# Mutating a nanobody against a Chryseobacterium helix-turn-helix regulator

The starting design was a nanobody (VHH) that sat against helices and adjoining loops of a helix-turn-helix transcriptional regulator from Chryseobacterium.

Target sequence: MDKVSRNRGRQLTLVRQIRVLSKTELSKKVSGLKSSDLTQFENGFKYIPEEKQKEIMKVLDWPFEFLDKRHSVEFLI

Starting nanobody: QVQLVESGGGLAKPGGSLRLSCVATGTLSKIVYMGWYRQAPGKDRELVAEIYLSGSTDYADSVKGRFTISRDDAKNAVYLQMSDLKSEDTAVYYCNIEDRGRRGPRLRFPNYWGQGTRVTVSS

Here is the predicted structure of the unmutated complex.
């Protein structure tokens, strides 16, 4: 698993937790997405297609570009 | 504060067509889900067709190939094109939407139902 994919998984966890949305709740808003897919993606074990990542971020109402940024707690609060 | 206005129901003969419309008005953020459900007399309400924010769709097996769901995000509208109608399609059809709420840090997905539009298919 490359560095970019592990970073995107961690960034998704952060946004989902800021939005206070469980993996199960989020997966129900995206066709063909299982909560196990999110678990594996967020932990860096499996990819989700990039178009699906964009759909997820639209549901979370967060810019897709954030997935490629370094995490900073001070700037996110 | 959201109102759903359904239209397009009525009487049809077998093999005929109808187009249902549902327009959402009021304070909406971003509709993430739209669906059509139906309830025949004496039966439970069942999903007919649904469409997600991405445009992805799913259909009940009984209507695949005959019904088509679509959405118009500019109008906050969902449509159900019903073709090759059968007597078993007779039901009250309900529009359902989920909106993405954005008050505070937690997203909420308020869910709204229409009052229903009746479809009758008989010879």
């Amino acid at each position: 698993m490359d560095k970019v994919s592990r970073n995107r998984g961690r960034q998704l966890t952060l946004v989902r937790q800021i939005r206070v949305l469980s993996k199960t709740e989020l997966s129900k808003k995206v066709s063909g997405l299982k909560s196990s897919d999110l678990t594996q993606f967020e932990n860096g074990f499996k990819y989700i297609p990039e178009e699906k990542q964009k759909e997820i971020m639209k549901v979370l109402d967060w810019p897709f570009e954030f997935l490629d940024k370094r995490h900073s707690v001070e700037f996110l609060i | 504060q959201v109102q759903l206005v359904e239209s397009g129901g009525g009487l049809a003969k077998p093999g005929g067509s109808l187009r249902l419309s549902c327009v959402a008005t009021g304070t909406l953020s971003k509709i993430v889900y739209m669906g059509w459900y139906r309830q025949a007399p004496g039966k439970d309400r069942e999903l007919v067709a649904e469409i997600y924010l991405s445009g992805s769709t799913d259909y009940a097996d009984s209507v695949k190939g005959r019904f088509t769901i679509s959405r118009d995000d500019a109008k906050n509208a969902v449509y159900l094109q019903m073709s090759d109608l059968k007597s078993e399609d007779t039901a009250v059809y309900y529009c359902n939407i989920e909106d993405r709420g954005r008050r505070g840090p937690r997203l909420r997905f308020p869910n709204y139902w229409g009052q229903g539009t009746r479809v009758t298919v008989s010879s």

Numbering is sequential along each chain, and residues belong to the nanobody unless marked as the target's. In CDR2, Y52 lay against target K29 and S31, L53 against target K58, and S54 hydrogen-bonded to target E55. CDR3 supplied salt bridges, from E98 to target K29 and from R100 and R102 to target D61. Further along that loop, R106, L107 and F109 covered target R19, V20, L21, K29, V59 and L60.

All structures and effects on binding described here were computed, not measured.

## 1. Y52F/D58K

Y52 rested on target K29 and S31, while D58, also in CDR2, had no lasting contact. The pair was predicted to improve binding and became the template, the design on which further mutations were made. F52 kept the same partners, suggesting that the hydroxyl was dispensable. The nanobody's new K58 grazed target S31 and G32, and L53 picked up target V59. Either mutation could have supplied the gain.

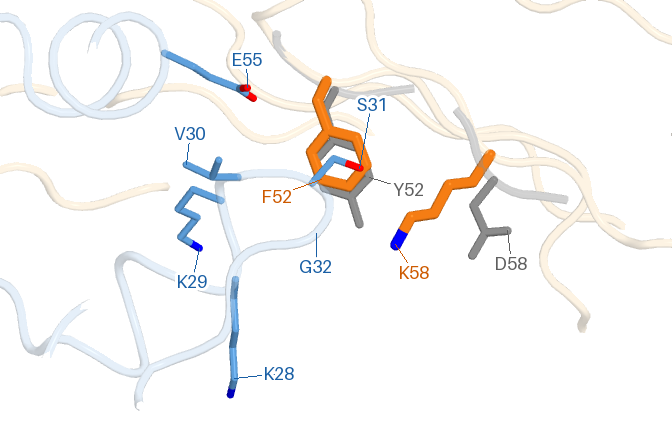
Y52F/D58K near target K29, S31 and G32, with old side chains gray, new ones orange and target residues blue. The close-ups each come from a single predicted structure, whose polar contacts are dashed; the text goes by what most predictions agree on, which may be fewer bonds.

## 2. S54H/F109Y

S54 hydrogen-bonded to target E55, and F109 nestled among target L21, K29 and V59. This candidate was predicted to impair binding severely. No reliable binding mode emerged, so new contacts could not be read. Histidine may have fitted poorly beside target E55, or the added hydroxyl may have disturbed a largely nonpolar contact.

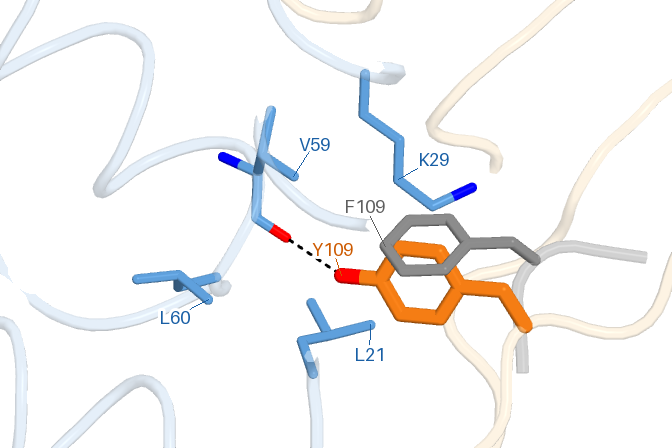
F109Y among target L21, K29, V59 and L60.

## 3. K58S/P105L

The nanobody's K58 only brushed target S31 and G32, while P105 in CDR3 made a backbone hydrogen bond to target R19. Replacing both was predicted to impair binding greatly. The nanobody could not be placed with confidence, and these modest contacts did not explain so large a loss.

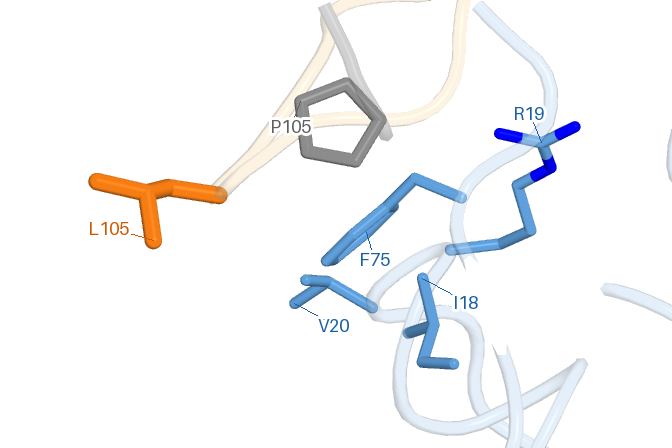
P105L laid onto the template's pose, near target I18, R19 and V20.

## 4. F52T/P105E

Here the mutations fell on the ring covering target K29 and S31 and the proline whose backbone bonded to target R19. Binding was predicted to be strongly impaired, with no dependable pose. Threonine probably could not cover the surface that phenylalanine had, though the glutamate may also have contributed.

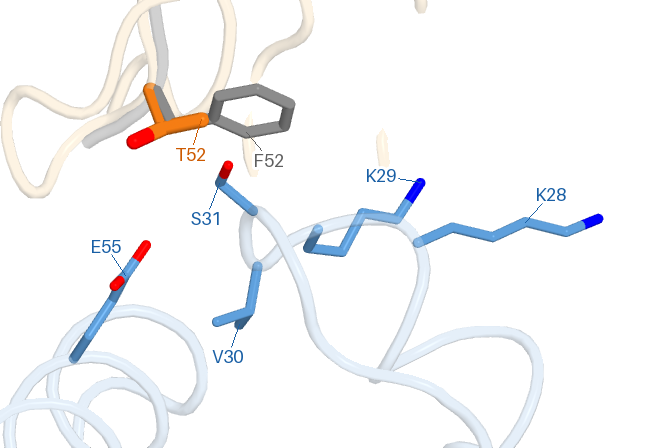
F52T overlaid on the template's pose beside target K29, V30 and S31.

## 5. G104R/L107I

In CDR3, G104 skimmed target R19, and L107 lay against target R19 and L60. The prediction was a large impairment of binding, and the complex became uncertain. Isoleucine branches closer to the backbone than leucine and may have fitted differently, while replacing glycine may have restricted the loop.

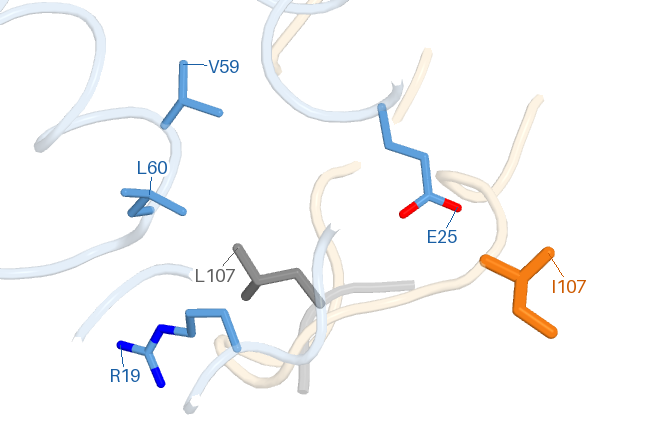
L107I superimposed on the template's pose, near target R19, V59 and L60.

## 6. V32I/S56G

V32 in CDR1 had no consistent partner, and S56 in CDR2 made only glancing contact with target S31. Together the mutations were predicted to improve binding, and both were carried forward. I32 reached target K29, while G56 still grazed target S31. Contact with target V59 passed from L53 to R100. Isoleucine's extra carbon plausibly extended the packing, although its effect was not separated from the glycine's.

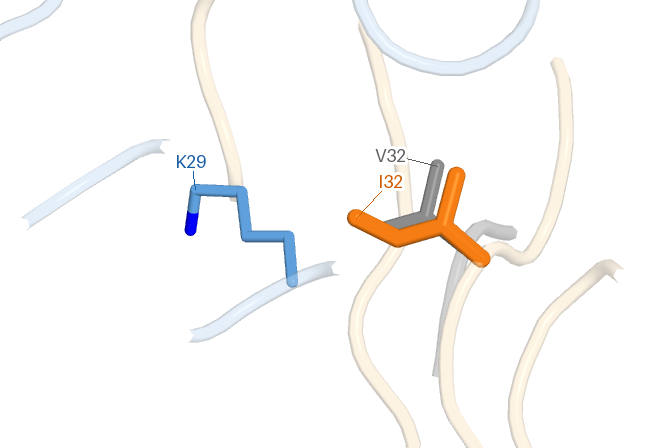
V32I beside target K29.

## 7. F52L/S54D/L107Q

In the new template, F52 covered target K29, V30 and S31, S54 hydrogen-bonded to target E55, and L107 met target R19 and L60. The triple mutation was predicted to impair binding heavily and gave no trustworthy pose. Aspartate would have brought a negative charge close to target E55, and the other two changes probably weakened nonpolar packing.

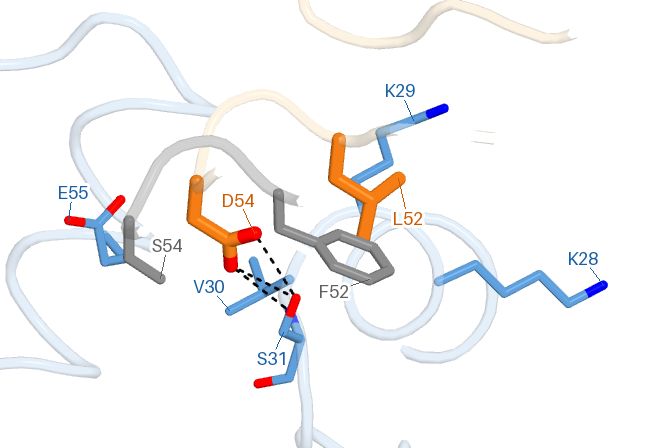
F52L/S54D near target K29, V30, S31 and E55.

## 8. G56D/G104F/L107G

G56 and G104 lightly touched target S31 and R19, respectively, while L107 leaned on target R19 and L60. Predicted binding was sharply impaired, and the nanobody's placement was unresolved. Removing the leucine side chain was a likely cost, but losing two flexible glycines could also have mattered.

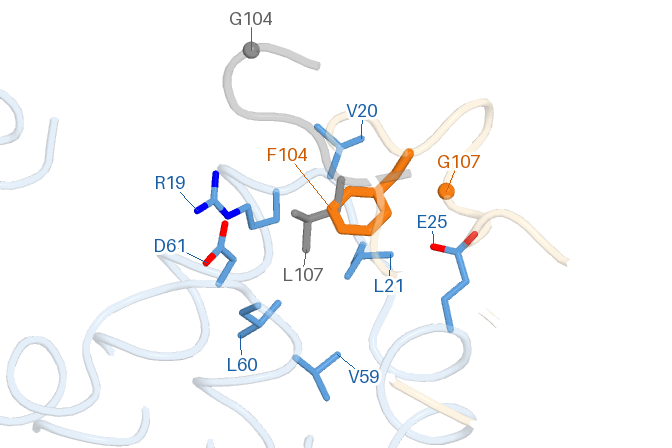
L107G/G104F laid onto the template's pose, near target R19, V20 and L60.

## 9. R100S/L107T

R100 formed a salt bridge with target D61, touched target V59 and hydrogen-bonded to the backbone of target K58. L107 sat against target R19 and L60. Shortening both was predicted to impair binding drastically. No convincing complex resulted, perhaps because small polar side chains could not reach the same partners.

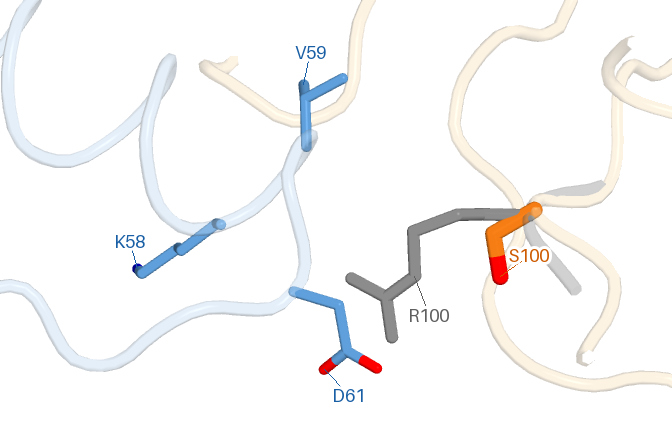
R100S overlaid on the template's pose beside target K58, V59 and D61.

## 10. Y33T/G101V/P105F

Neither Y33 in CDR1 nor G101 in CDR3 had a steady partner, and P105 made its backbone hydrogen bond to target R19. This combination was predicted to improve binding greatly, so it became the template.

F105 kept the backbone bond and added packing against target I18. T33 just reached target K29, and V101 made no regular contact. I32 shifted from target K29 to target V59, which R100 no longer touched. Covering a hydrophobic isoleucine with an aromatic ring was the most visible explanation, but the other two mutations may have helped by reshaping the loops.

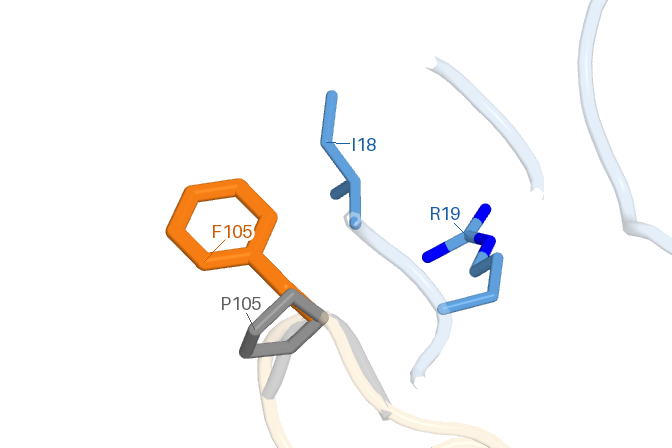
P105F beside target I18 and R19.

## 11. R102N/L107Y

R102 bridged to target D61 while lying against the like-charged target R19, and L107 contacted target R19 and L60. The candidate was predicted to impair binding. N102 lost its hold on the target, whereas Y107 hydrogen-bonded to target R19 and D61 but left target L60. I32 and F109 both came off target V59, although R100 bonded to that residue's backbone and T33 settled against target K29. The new hydrogen bonds apparently did not repay the lost salt bridge and nonpolar packing.

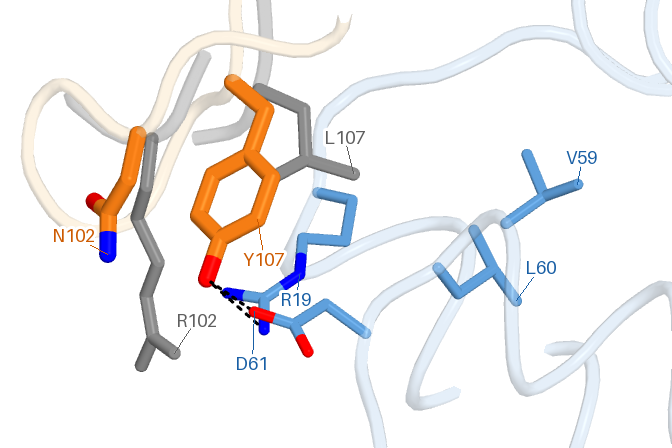
L107Y/R102N near target R19, V59, L60 and D61.

## 12. L53M/E98D/R100L

L53 touched target K58, E98 paired with target K29, and R100 engaged target D61 and the backbone of target K58. A large impairment of binding was predicted. M53 and D98 kept their predecessors' contacts. L100 lay against target V59 and D61 but made neither of arginine's polar interactions. The nanobody's K30 took those over, and I32 regained target K29. Losing the arginine seemed the likeliest cost, with the lysine an inadequate substitute.

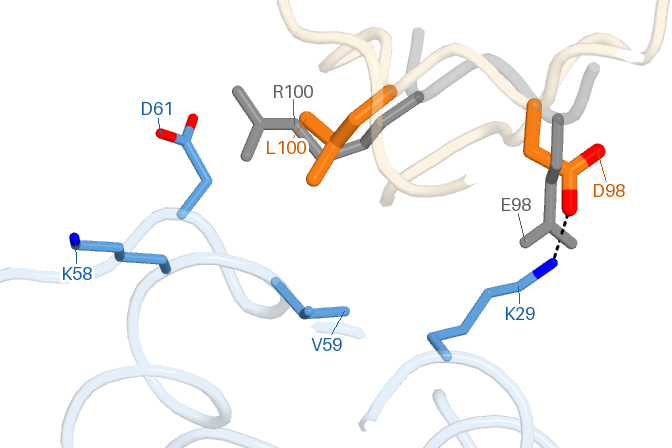
R100L/E98D near target K29, K58, V59 and D61.

## 13. S54H/E98Y

These mutations replaced the serine hydrogen-bonded to target E55 and the glutamate paired with target K29. They were predicted to impair binding severely, leaving no credible pose. Tyrosine could not supply the charge for a salt bridge. Histidine at 54 had also accompanied the large loss in candidate 2, which made it suspect, though it was not tested alone.

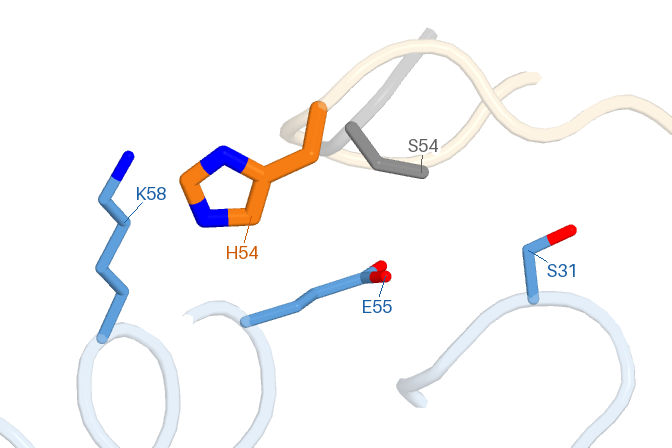
S54H superimposed on the template's pose, near target S31, E55 and K58.

## 14. T33D/R102E

T33 grazed target K29, and R102 sat by both target R19 and D61. With acids at both positions, binding was predicted to be greatly impaired. E102 gained a salt bridge to target R19 but now faced a like charge in target D61. D33 only skimmed target K28 and K29. L107 gained a backbone hydrogen bond with target R19, and I32 lost target V59. Complementing target D61 may therefore have mattered more than complementing target R19.

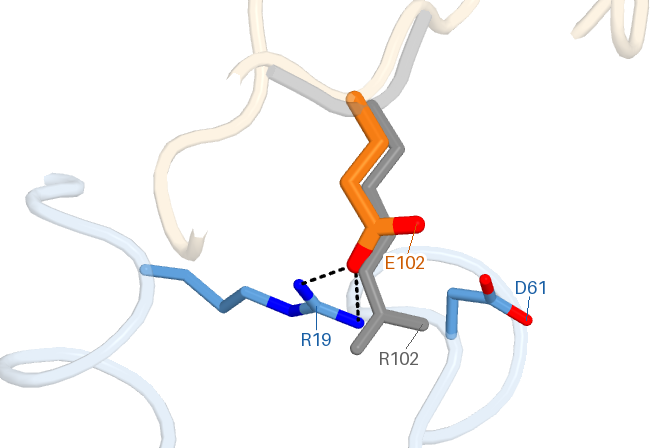
R102E with target R19 and D61.

## 15. F52P/S54V

F52 spanned target K29, V30 and S31, with S54 bonded to target E55. Changing the two was predicted to impair binding. P52 made no sustained contact, and V54 touched target E55 and K58 without a hydrogen bond. CDR2 had lost both a broad ring and a hydroxyl, either of which could account for the decline.

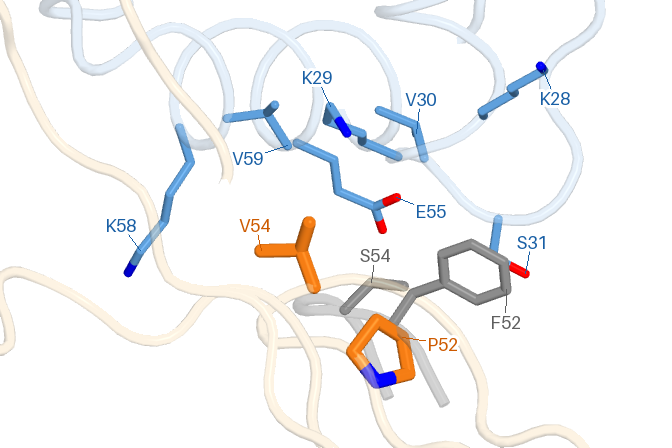
S54V/F52P near target K29, V30, S31, E55 and K58.

## 16. S54L/R100N

S54 bonded to target E55, and R100 to target D61 and the backbone of target K58. Impaired binding was predicted for this pair. L54 rested on target E55 and K58, and N100 hydrogen-bonded to the backbone of target V59. K30 reached the backbone of target K58, while I32 moved from target V59 to target K29. These substitutes probably fell short because both target acids had lost a polar partner.

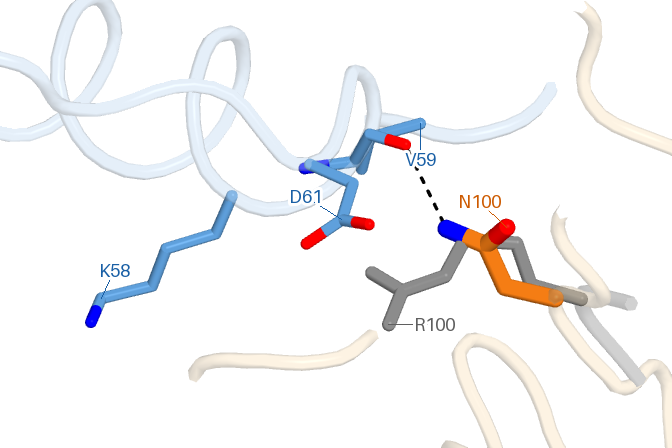
R100N beside target K58, V59 and D61.

## 17. L53G/R102K

L53 leaned on target K58, while R102 touched target R19 and paired with target D61. This candidate was predicted to impair binding. G53 lost contact, and K102 preserved the salt bridge but stayed near the charge of target R19 without packing against it. I32 again traded target V59 for target K29. Since the charges were unchanged, lost packing was the likely cause.

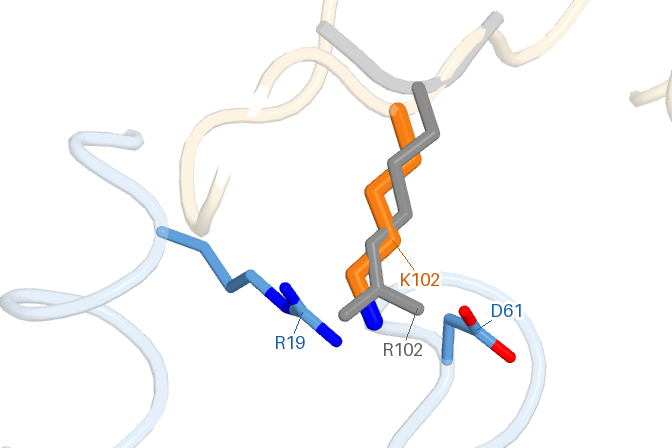
R102K with target R19 and D61.

## 18. G104W/F109Y

G104 brushed target R19, and F109 sat among target L21, K29 and V59. The mutations were predicted to impair binding, so the template stayed. W104 found no stable partner. Y109 kept the ring's contacts and added a hydrogen bond to the backbone of target V59, while L107 gained target D61. The contacts did not explain the loss.

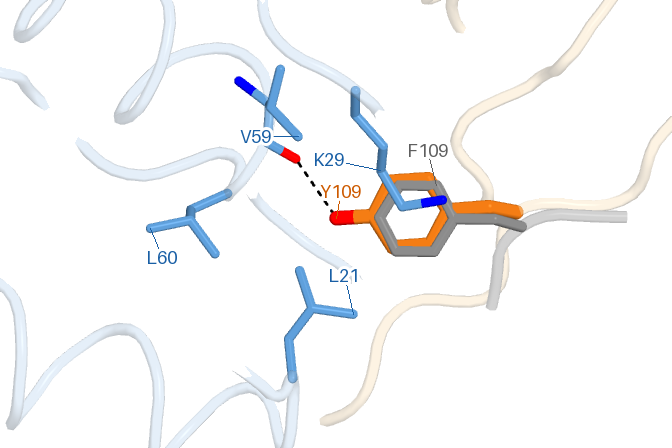
F109Y near target L21, K29, V59 and L60.

## The best design and what the target favored

Candidate 10 was the best overall. It carried V32I/Y33T/Y52F/S56G/D58K/G101V/P105F and was predicted to improve binding greatly over the start, with a confidently modelled interface.

Final nanobody: QVQLVESGGGLAKPGGSLRLSCVATGTLSKIITMGWYRQAPGKDRELVAEIFLSGGTKYADSVKGRFTISRDDAKNAVYLQMSDLKSEDTAVYYCNIEDRVRRGFRLRFPNYWGQGTRVTVSS

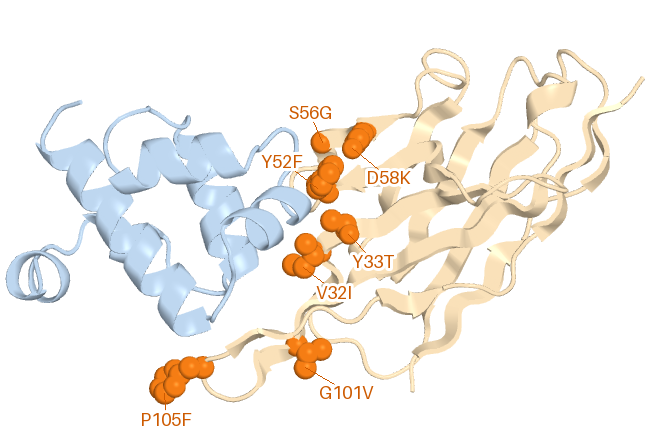
The final complex, with the target pale blue, the nanobody pale orange and side chains that differ from the start as orange spheres.

Every candidate combined mutations, so the preferences at single positions remained inferences. The predictions favored broad nonpolar coverage: phenylalanine at 52 over target K29 to S31, at 105 on target I18, and at 109 among target L21, K29 and V59. Aliphatic side chains added to it, with I32 on target V59, L53 on target K58 and L107 on target R19 and L60, while R106 covered target V20.

Around that packing, they favored matched polar partners: a small hydroxyl at 54 for target E55, an acid at 98 for target K29, and arginines at 100 and 102 for target D61. They disfavored candidates that put an acid at 54 or 102, removed the ring at 52, or replaced S54, R100, R102, G104, L107 or F109, even when new hydrogen bonds appeared. The predicted gains came from designs that kept the existing salt bridges and added nonpolar contact beside them.